# Side-chain choices in a minibinder against Killer protein

The target, Killer protein: METREKELNDYLYGGPYPKGYPTGLEKILKRKLQILEAAYDLQDLKAPPGNHLEPLKGNLLGYWSIRVNKQYRLIFKWNNNTKEAYDVYFDDYHR

The starting minibinder, 70 residues long: QKLTKEERIDSLIINFINNQEDPEMKLFLRFILKKYGMKKYKRLFVAYSSEQLYEIYKDEFKEWLKEKNQ

Modelled complex:
């Protein structure tokens, strides 16, 4: 997958937890990044019910999200030709 | 040398299994990978936590362990 910030992709592959991210999300964020990287079809992301895979609207039309927890999510686009998430970023759902 | 998506995911899966701290979980995940192959494991990896996967396949795993000890 391709992430907006290099630190997020680095974290998936053994890099440090990104600076300034909330404490206590290390395991769940790693897990969500792992499933996002390992998915071959966008619909594979629906299988874990806690993901709450959804299309976004308005200014984020063409984007999708999966939840990290009640407050945070991963937002991304999906490339059906390469079977990869791209423009992936960590977002504060509560804003 | 850049890795392909398949190589990255294969490496990610193998490292995930090898980094399991619980020896029984590590052996179980290796059993699933060996029995069903990497392609099916990738789909299971996305759909289920390791603990959920264990609950689904634990009877097959226990039977495999008995056969192995014969």
């Amino acid at each position: 997958m391709e992430t907006r910030e290099k630190e997020l992709n680095d974290y998936l592959y053994g890099g440090p937890y990104p600076k300034g991210y909330p404490t206590g999300l290390e395991k769940i964020l790693k897990r969500k990044l792992q499933i996002l990287e390992a998915a071959y079809d966008l619909q594979d992301l629906k299988a874990p019910p806690g993901n709450h895979l959804e299309p976004l609207k308005g200014n984020l039309l063409g984007y999708w999200s999966i939840r990290v927890n009640k407050q945070y999510r991963l937002i991304f686009k999906w490339n059906n030709n390469t079977k990869e998430a791209y423009d992936v970023y960590f977002d504060d759902y509560h804003r | 040398q850049k890795l392909t998506k398949e190589e990255r995911i294969d490496s990610l899966i193998i490292n995930f299994i090898n980094n399991q701290e619980d020896p029984e979980m590590k052996l179980f995940l290796r059993f699933i990978l060996k029995k069903y192959g990497m392609k099916k494991y990738k789909r299971l990896f996305v759909a289920y936590s390791s603990e959920q996967l264990y609950e689904i396949y634990k009877d097959e795993f226990k039977e495999w362990l008995k056969e192995k000890n014969q």

The site centered on the target's helical residues R31, Q34, E37 and A38. Around them lay L12, Y13 and D44, also in helices, A39 and Y40 in a loop, and K83 and E84 on a strand. The binder faced this surface with its first and third helices and the loop after helix 3.

Every structure and binding effect described here was computed, not measured. Mutations always refer to the binder, and each design was built from and compared with the reference, the best design up to that point.

## 1. L12D

L12D ranked far worse than the starting design. The binder's L12, on helix 1, had nestled against target L12, Y13, Q34 and E37, whereas the mutant could not be placed reliably. Aspartate probably suffered from bringing a negative charge into a partly nonpolar patch beside E37.

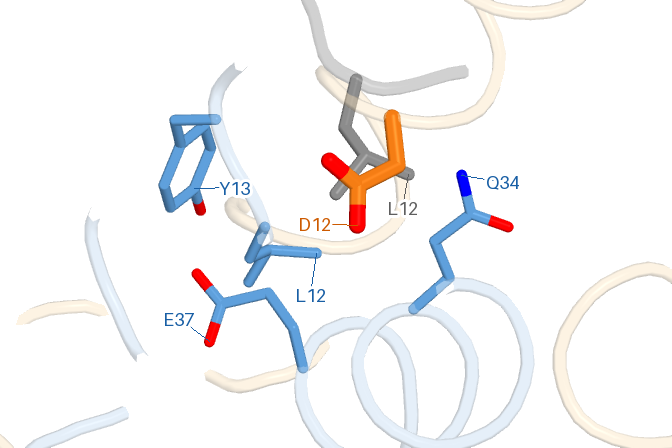
L12D overlaid on the reference pose, with the old side chain gray, the new one orange, and target L12, Y13, Q34 and E37 blue. Only one of the repeated predictions is pictured each time, with dashes for its possible hydrogen bonds; a bond that most other predictions lack is treated as absent in the text.

## 2. R43V, F45N, S49A

With R43V, F45N and S49A, predicted binding was much weaker. The binder gave up the arginine that paired with target D44 and the ring that lay against target Q34 and A38, while S49 had only grazed target R31. No dependable pose emerged, and the individual effects could not be separated.

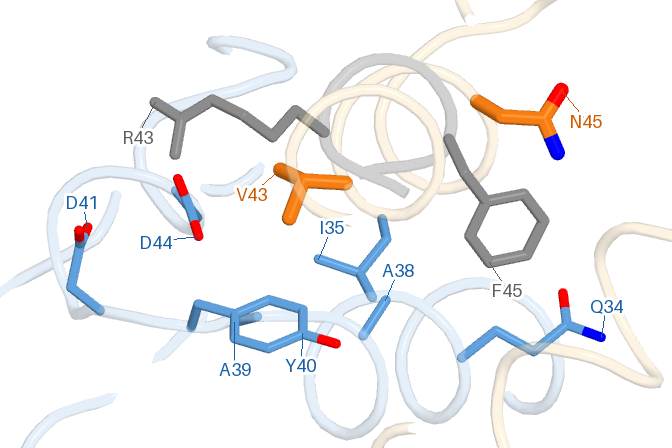
F45N and R43V near target Q34, A38 and D44.

## 3. Y48S

Y48S ranked about level with the reference and was not kept. Both tyrosine and serine at this loop position hydrogen-bonded to target R31 through the binder's backbone, which likely explains why the ring was dispensable.

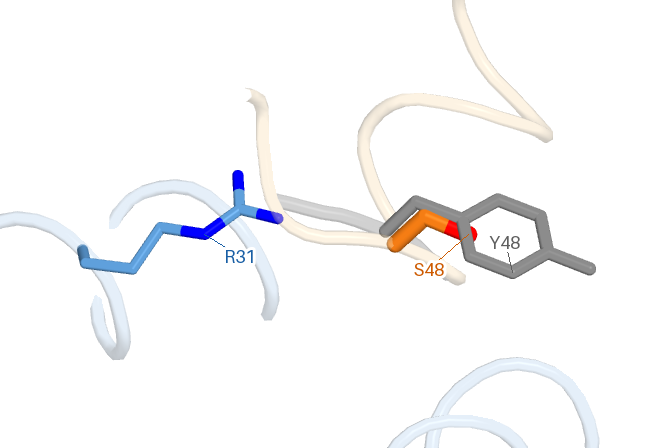
Y48S beside target R31.

## 4. R43E

R43E was computed to be strongly unfavorable. The arginine on helix 3 had formed a salt bridge with target D44. The mutant's placement was uncertain, but reversing the charge plausibly turned that attraction into repulsion.

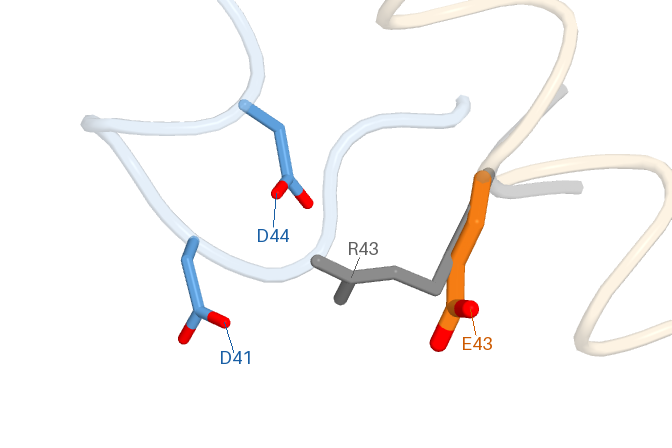
R43E overlaid on the reference pose near target D41 and D44.

## 5. L12H, F45W, S49Y

Combining L12H, F45W and S49Y gave a large predicted loss. Binder L12 and F45 had both leaned on target Q34; one became more polar and the other bulkier, while a large ring replaced the peripheral serine. Any of these could have contributed, and there was no trustworthy pose to inspect.

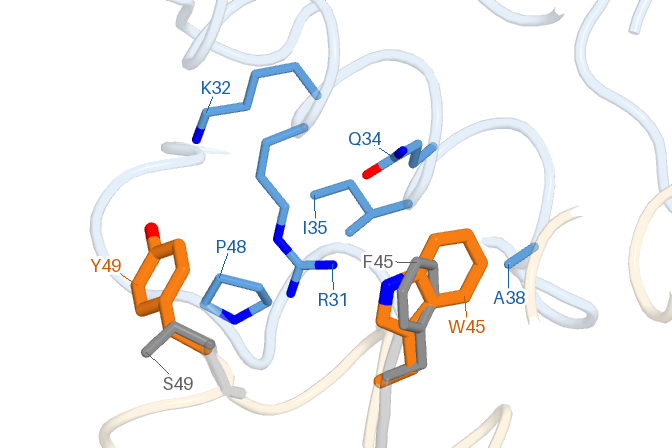
F45W and S49Y overlaid on the reference pose near target R31, Q34, A38 and P48.

## 6. K5Y, I9Y, Y48D

The design carrying K5Y, I9Y and Y48D ranked much worse. Binder K5 had hydrogen-bonded to the backbone of target A39 and K83, and I9 had rested on target E37 and A38. The tyrosines may have crowded this face of helix 1, though the geometry was unresolved and a role for Y48D could not be excluded.

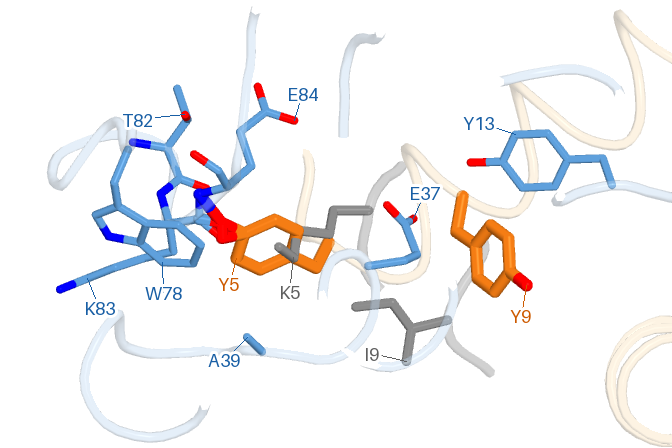
K5Y and I9Y near target E37, A39, K83 and E84.

## 7. E6F

E6F was predicted to impair binding. The glutamate had made a hydrogen bond to target Y40, which a phenylalanine side chain cannot reproduce. This spot may prefer a polar group, although the mutant's contacts were uncertain.

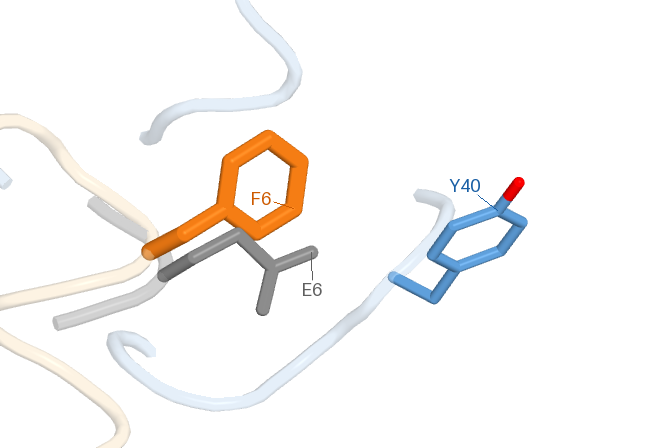
E6F beside target Y40.

## 8. F45Q, A47W, Y48Q

F45Q, A47W and Y48Q together were computed to be highly unfavorable. The ring against target Q34 and A38 became an amide, and tryptophan replaced an alanine that had just brushed target A47 and P48. Lost packing or crowding seemed plausible, but the design had no clear pose and none of its mutations was isolated.

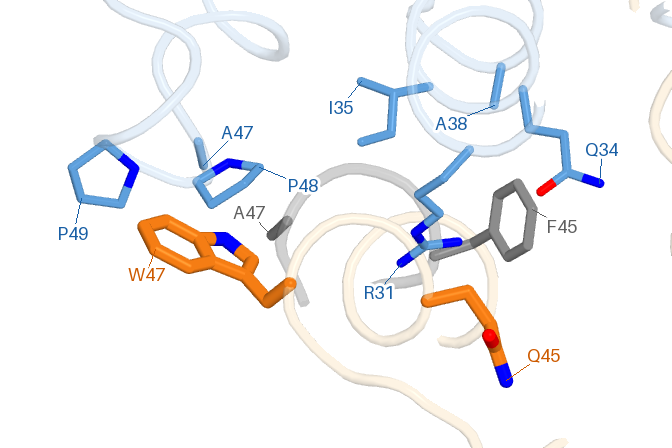
F45Q and A47W near target Q34, A38, A47 and P48.

## 9. R8I, F16L, R43Y

After R8I, F16L and R43Y, predicted binding was far weaker. Binder R8 had formed salt bridges with target E37 and E84, R43 had paired with target D44, and F16 had touched target Q34. Removing positive charge opposite these acids may have hurt, as may losing the ring; the new arrangement remained undetermined.

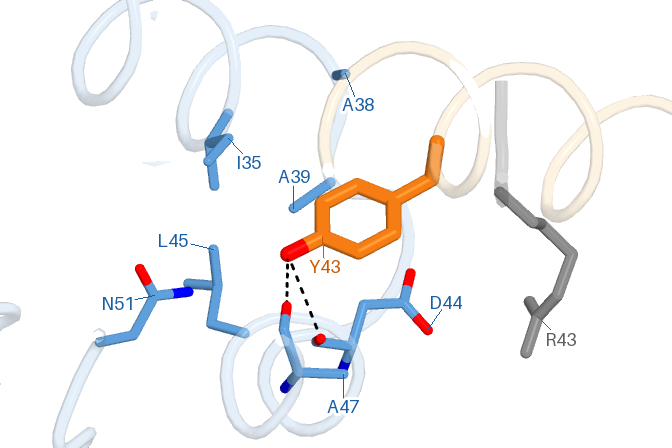
R43Y near target I35, A38, D44 and L45.

## 10. E6F, I9V, V46F

The combination of E6F, I9V and V46F ranked worse. It altered the binder's contacts with target Y40, E37, A38 and D44 and yielded no reliable complex. Since E6F alone had already given a predicted loss, this said little about shrinking position 9 or enlarging position 46.

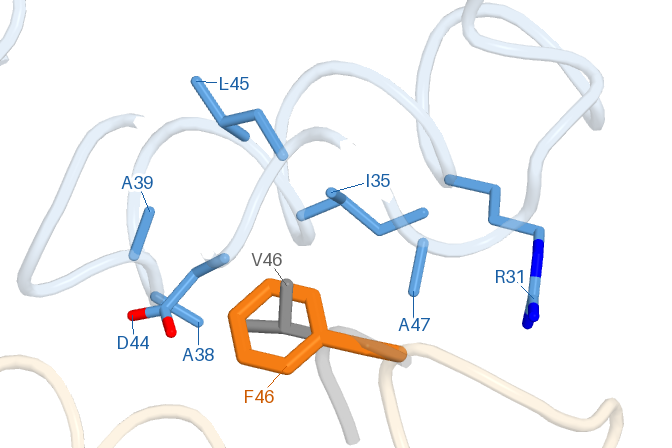
V46F among target I35, A38, A39 and D44.

## 11. K5H

K5H was predicted to improve binding, and this design became the reference. Histidine kept the hydrogen bond to the backbone of target K83 and still lay against E84, but lost the bond to A39 and the packing against K83. These contacts did not explain the gain.

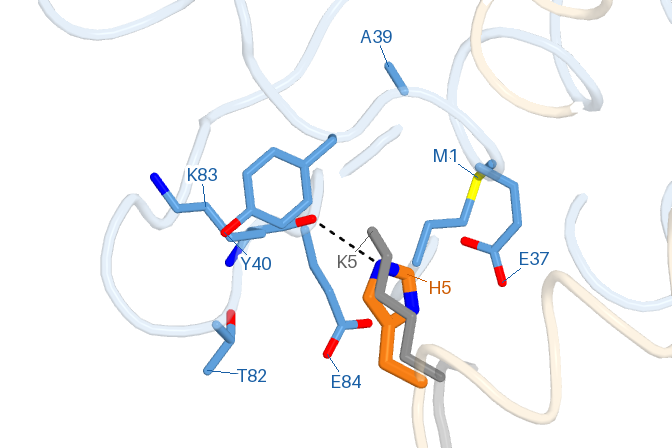
K5H near target A39, K83 and E84.

## 12. Y41L

Y41L brought a large predicted loss. This helix 3 tyrosine had no lasting contact with the target, yet without it the binder could not be positioned with confidence. It may have supported the binder's own fold, something the interface contacts could not show.

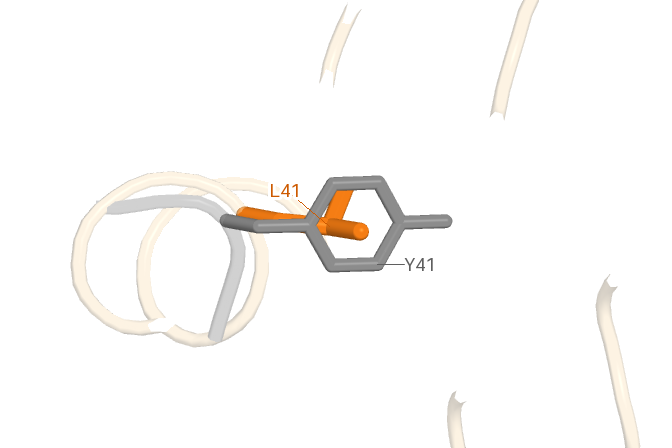
Y41L overlaid on the reference pose, with no target residue close enough to draw.

## 13. L12Y

L12Y ranked far worse. No convincing pose replaced the leucine's fit against target L12, Y13, Q34 and E37. Tyrosine is larger and carries a hydroxyl, so, taken with L12D, the result suggested a preference for a medium-sized nonpolar side chain.

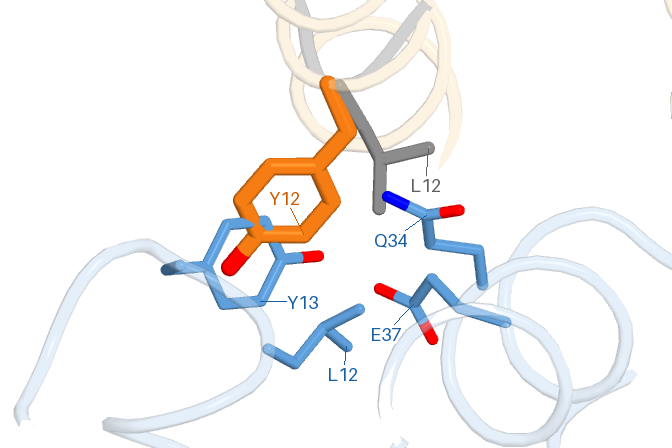
L12Y overlaid on the reference pose among target L12, Y13, Q34 and E37.

## 14. H5Y, I9Y, L12S

H5Y, I9Y and L12S were jointly predicted to impair binding severely. Tyrosines replaced residues facing target K83, E84, E37 and A38, while serine removed most of the leucine's nonpolar surface. Crowding and lost packing were both possible, and the uncertain pose could not distinguish them.

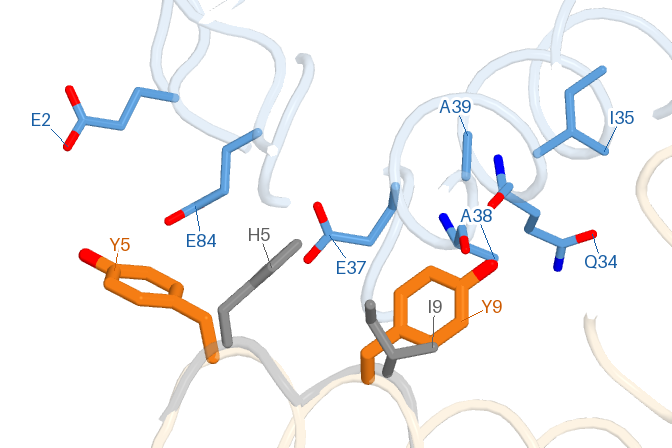
H5Y and I9Y overlaid on the reference pose near target E37, A38 and E84.

## 15. I9V

I9V ranked far better and joined K5H in the new reference. Valine, one carbon smaller, sat against target E37 and A38 just as isoleucine had. Elsewhere, binder H5 now hydrogen-bonded to target E37, E6 had no steady partner, and R43 lost its salt bridge to target D44. The smaller side chain may have let helix 1 settle more comfortably, but the contacts alone did not account for so large a gain.

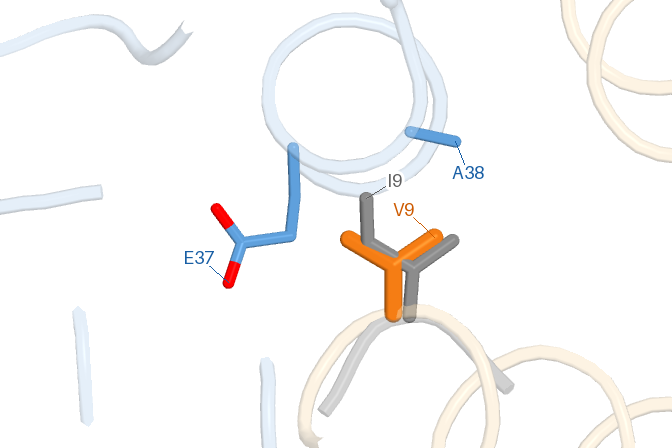
I9V beside target E37 and A38.

## 16. H5R, V46Y, A47Y

With H5R, V46Y and A47Y, predicted binding became much weaker. Binder H5 had engaged target E37 and E84, V46 had been tucked among target I35, A38, A39 and D44, and binder A47 had sat at the rim. Every replacement was larger, so crowding was a reasonable guess, though no firm pose confirmed it.

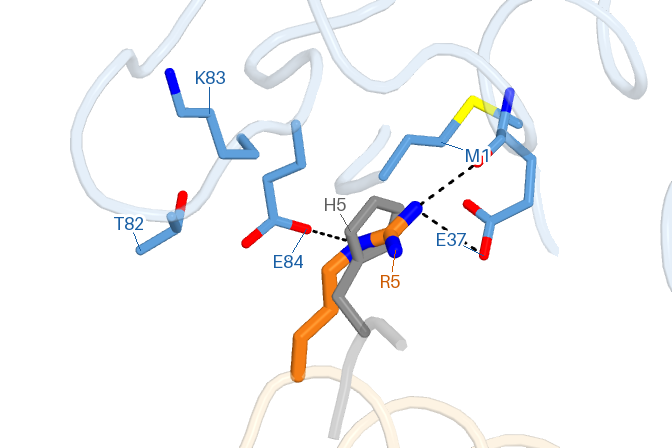
H5R near target E37, K83 and E84.

## 17. H5K, E6D, R43K

H5K, E6D and R43K were together computed to be favorable, and this design, which retained I9V, became the reference. The restored K5 traded contacts with target E37 and E84 for hydrogen bonds to the backbone of A39 and K83 and packing against Y40 and K83. Where E6 and R43 had lacked stable partners, D6 hydrogen-bonded to target Y40 and K43 formed a salt bridge with target D44.

Binder V9 and K42 also gained contact with target Y40. Fuller engagement of that tyrosine may have helped, but no single mutation could be credited.

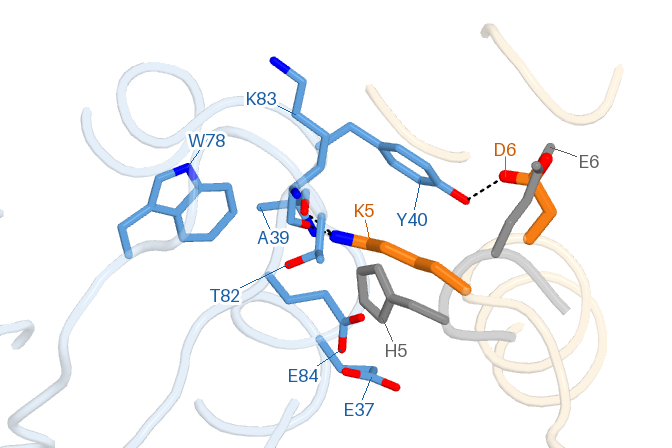
H5K and E6D near target E37, A39, Y40 and K83.

## 18. Y48N

Y48N left predicted binding essentially unchanged, and the reference kept its tyrosine. As with serine, the binder's backbone still hydrogen-bonded to target R31, again suggesting that the side chain mattered little.

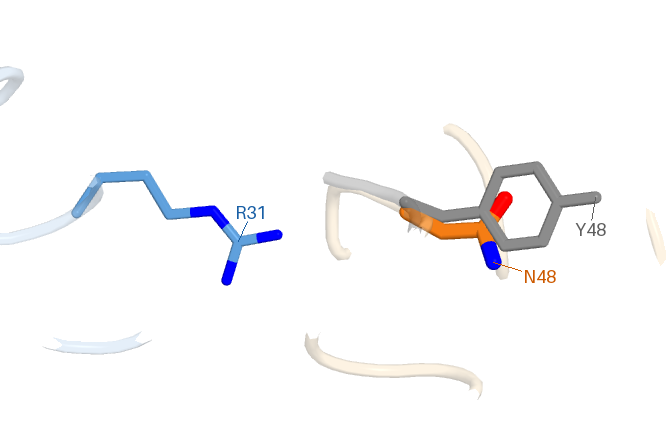
Y48N beside target R31.

## 19. F45N

F45N on its own produced a large predicted loss. Asparagine preserved the backbone hydrogen bond to target R31 and added one from its side chain. However, the ring's packing against target Q34 and A38 disappeared, as did binder V46's contact with target A39. The new polar bond apparently could not make up for that buried surface.

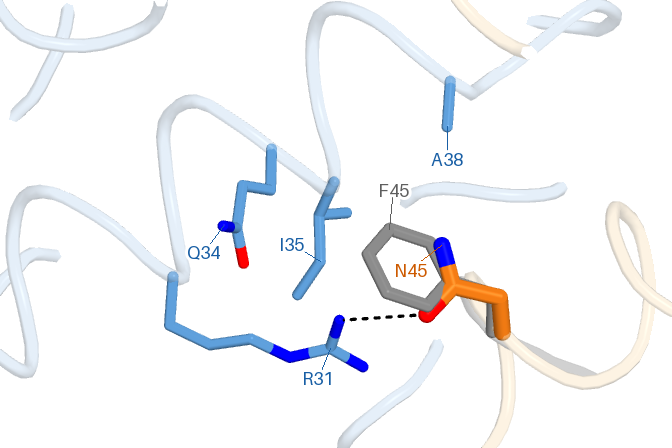
F45N near target R31, Q34, I35 and A38.

## The final design

Design 17 was the best overall. It differed from the start by E6D, I9V and R43K, ranked far better, and had a confidently predicted interface.

Its sequence: QKLTKDERVDSLIINFINNQEDPEMKLFLRFILKKYGMKKYKKLFVAYSSEQLYEIYKDEFKEWLKEKNQ

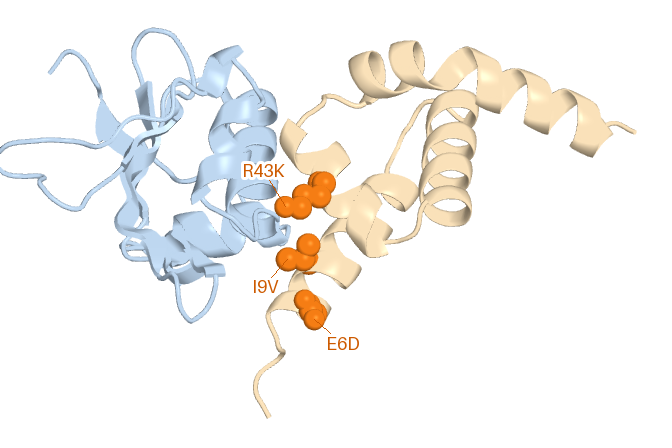
The whole final complex, with the target pale blue, the binder pale orange, and the side chains that differ from the start as orange spheres.

## What this target wants from a binder

The predictions favor well-fitted nonpolar side chains over target Q34, E37 and A38: valine rather than isoleucine at binder position 9, leucine at 12 and phenylalanine at 45. Binder F16 and V46 extend this surface, though neither was changed alone.

Around that core, they favor complementary polar groups. Binder R8 faces target E37 and E84, a positive residue at 43 faces target D44, and a hydrogen-bond donor at 5 reaches the target's backbone. Binder D6 and K42 both bond to target Y40. Binder position 48 appears to work through its backbone and tolerates serine or asparagine.

The predictions argue against aspartate or tyrosine at binder position 12, a negative charge at 43, phenylalanine at 6, and trading the ring at 45 for a hydrogen bond. Bulkier residues at 5, 9, 46 and 47 are suspect, but were tried only in combination. Keeping binder Y41 is also favored, even though it makes no steady contact with the target.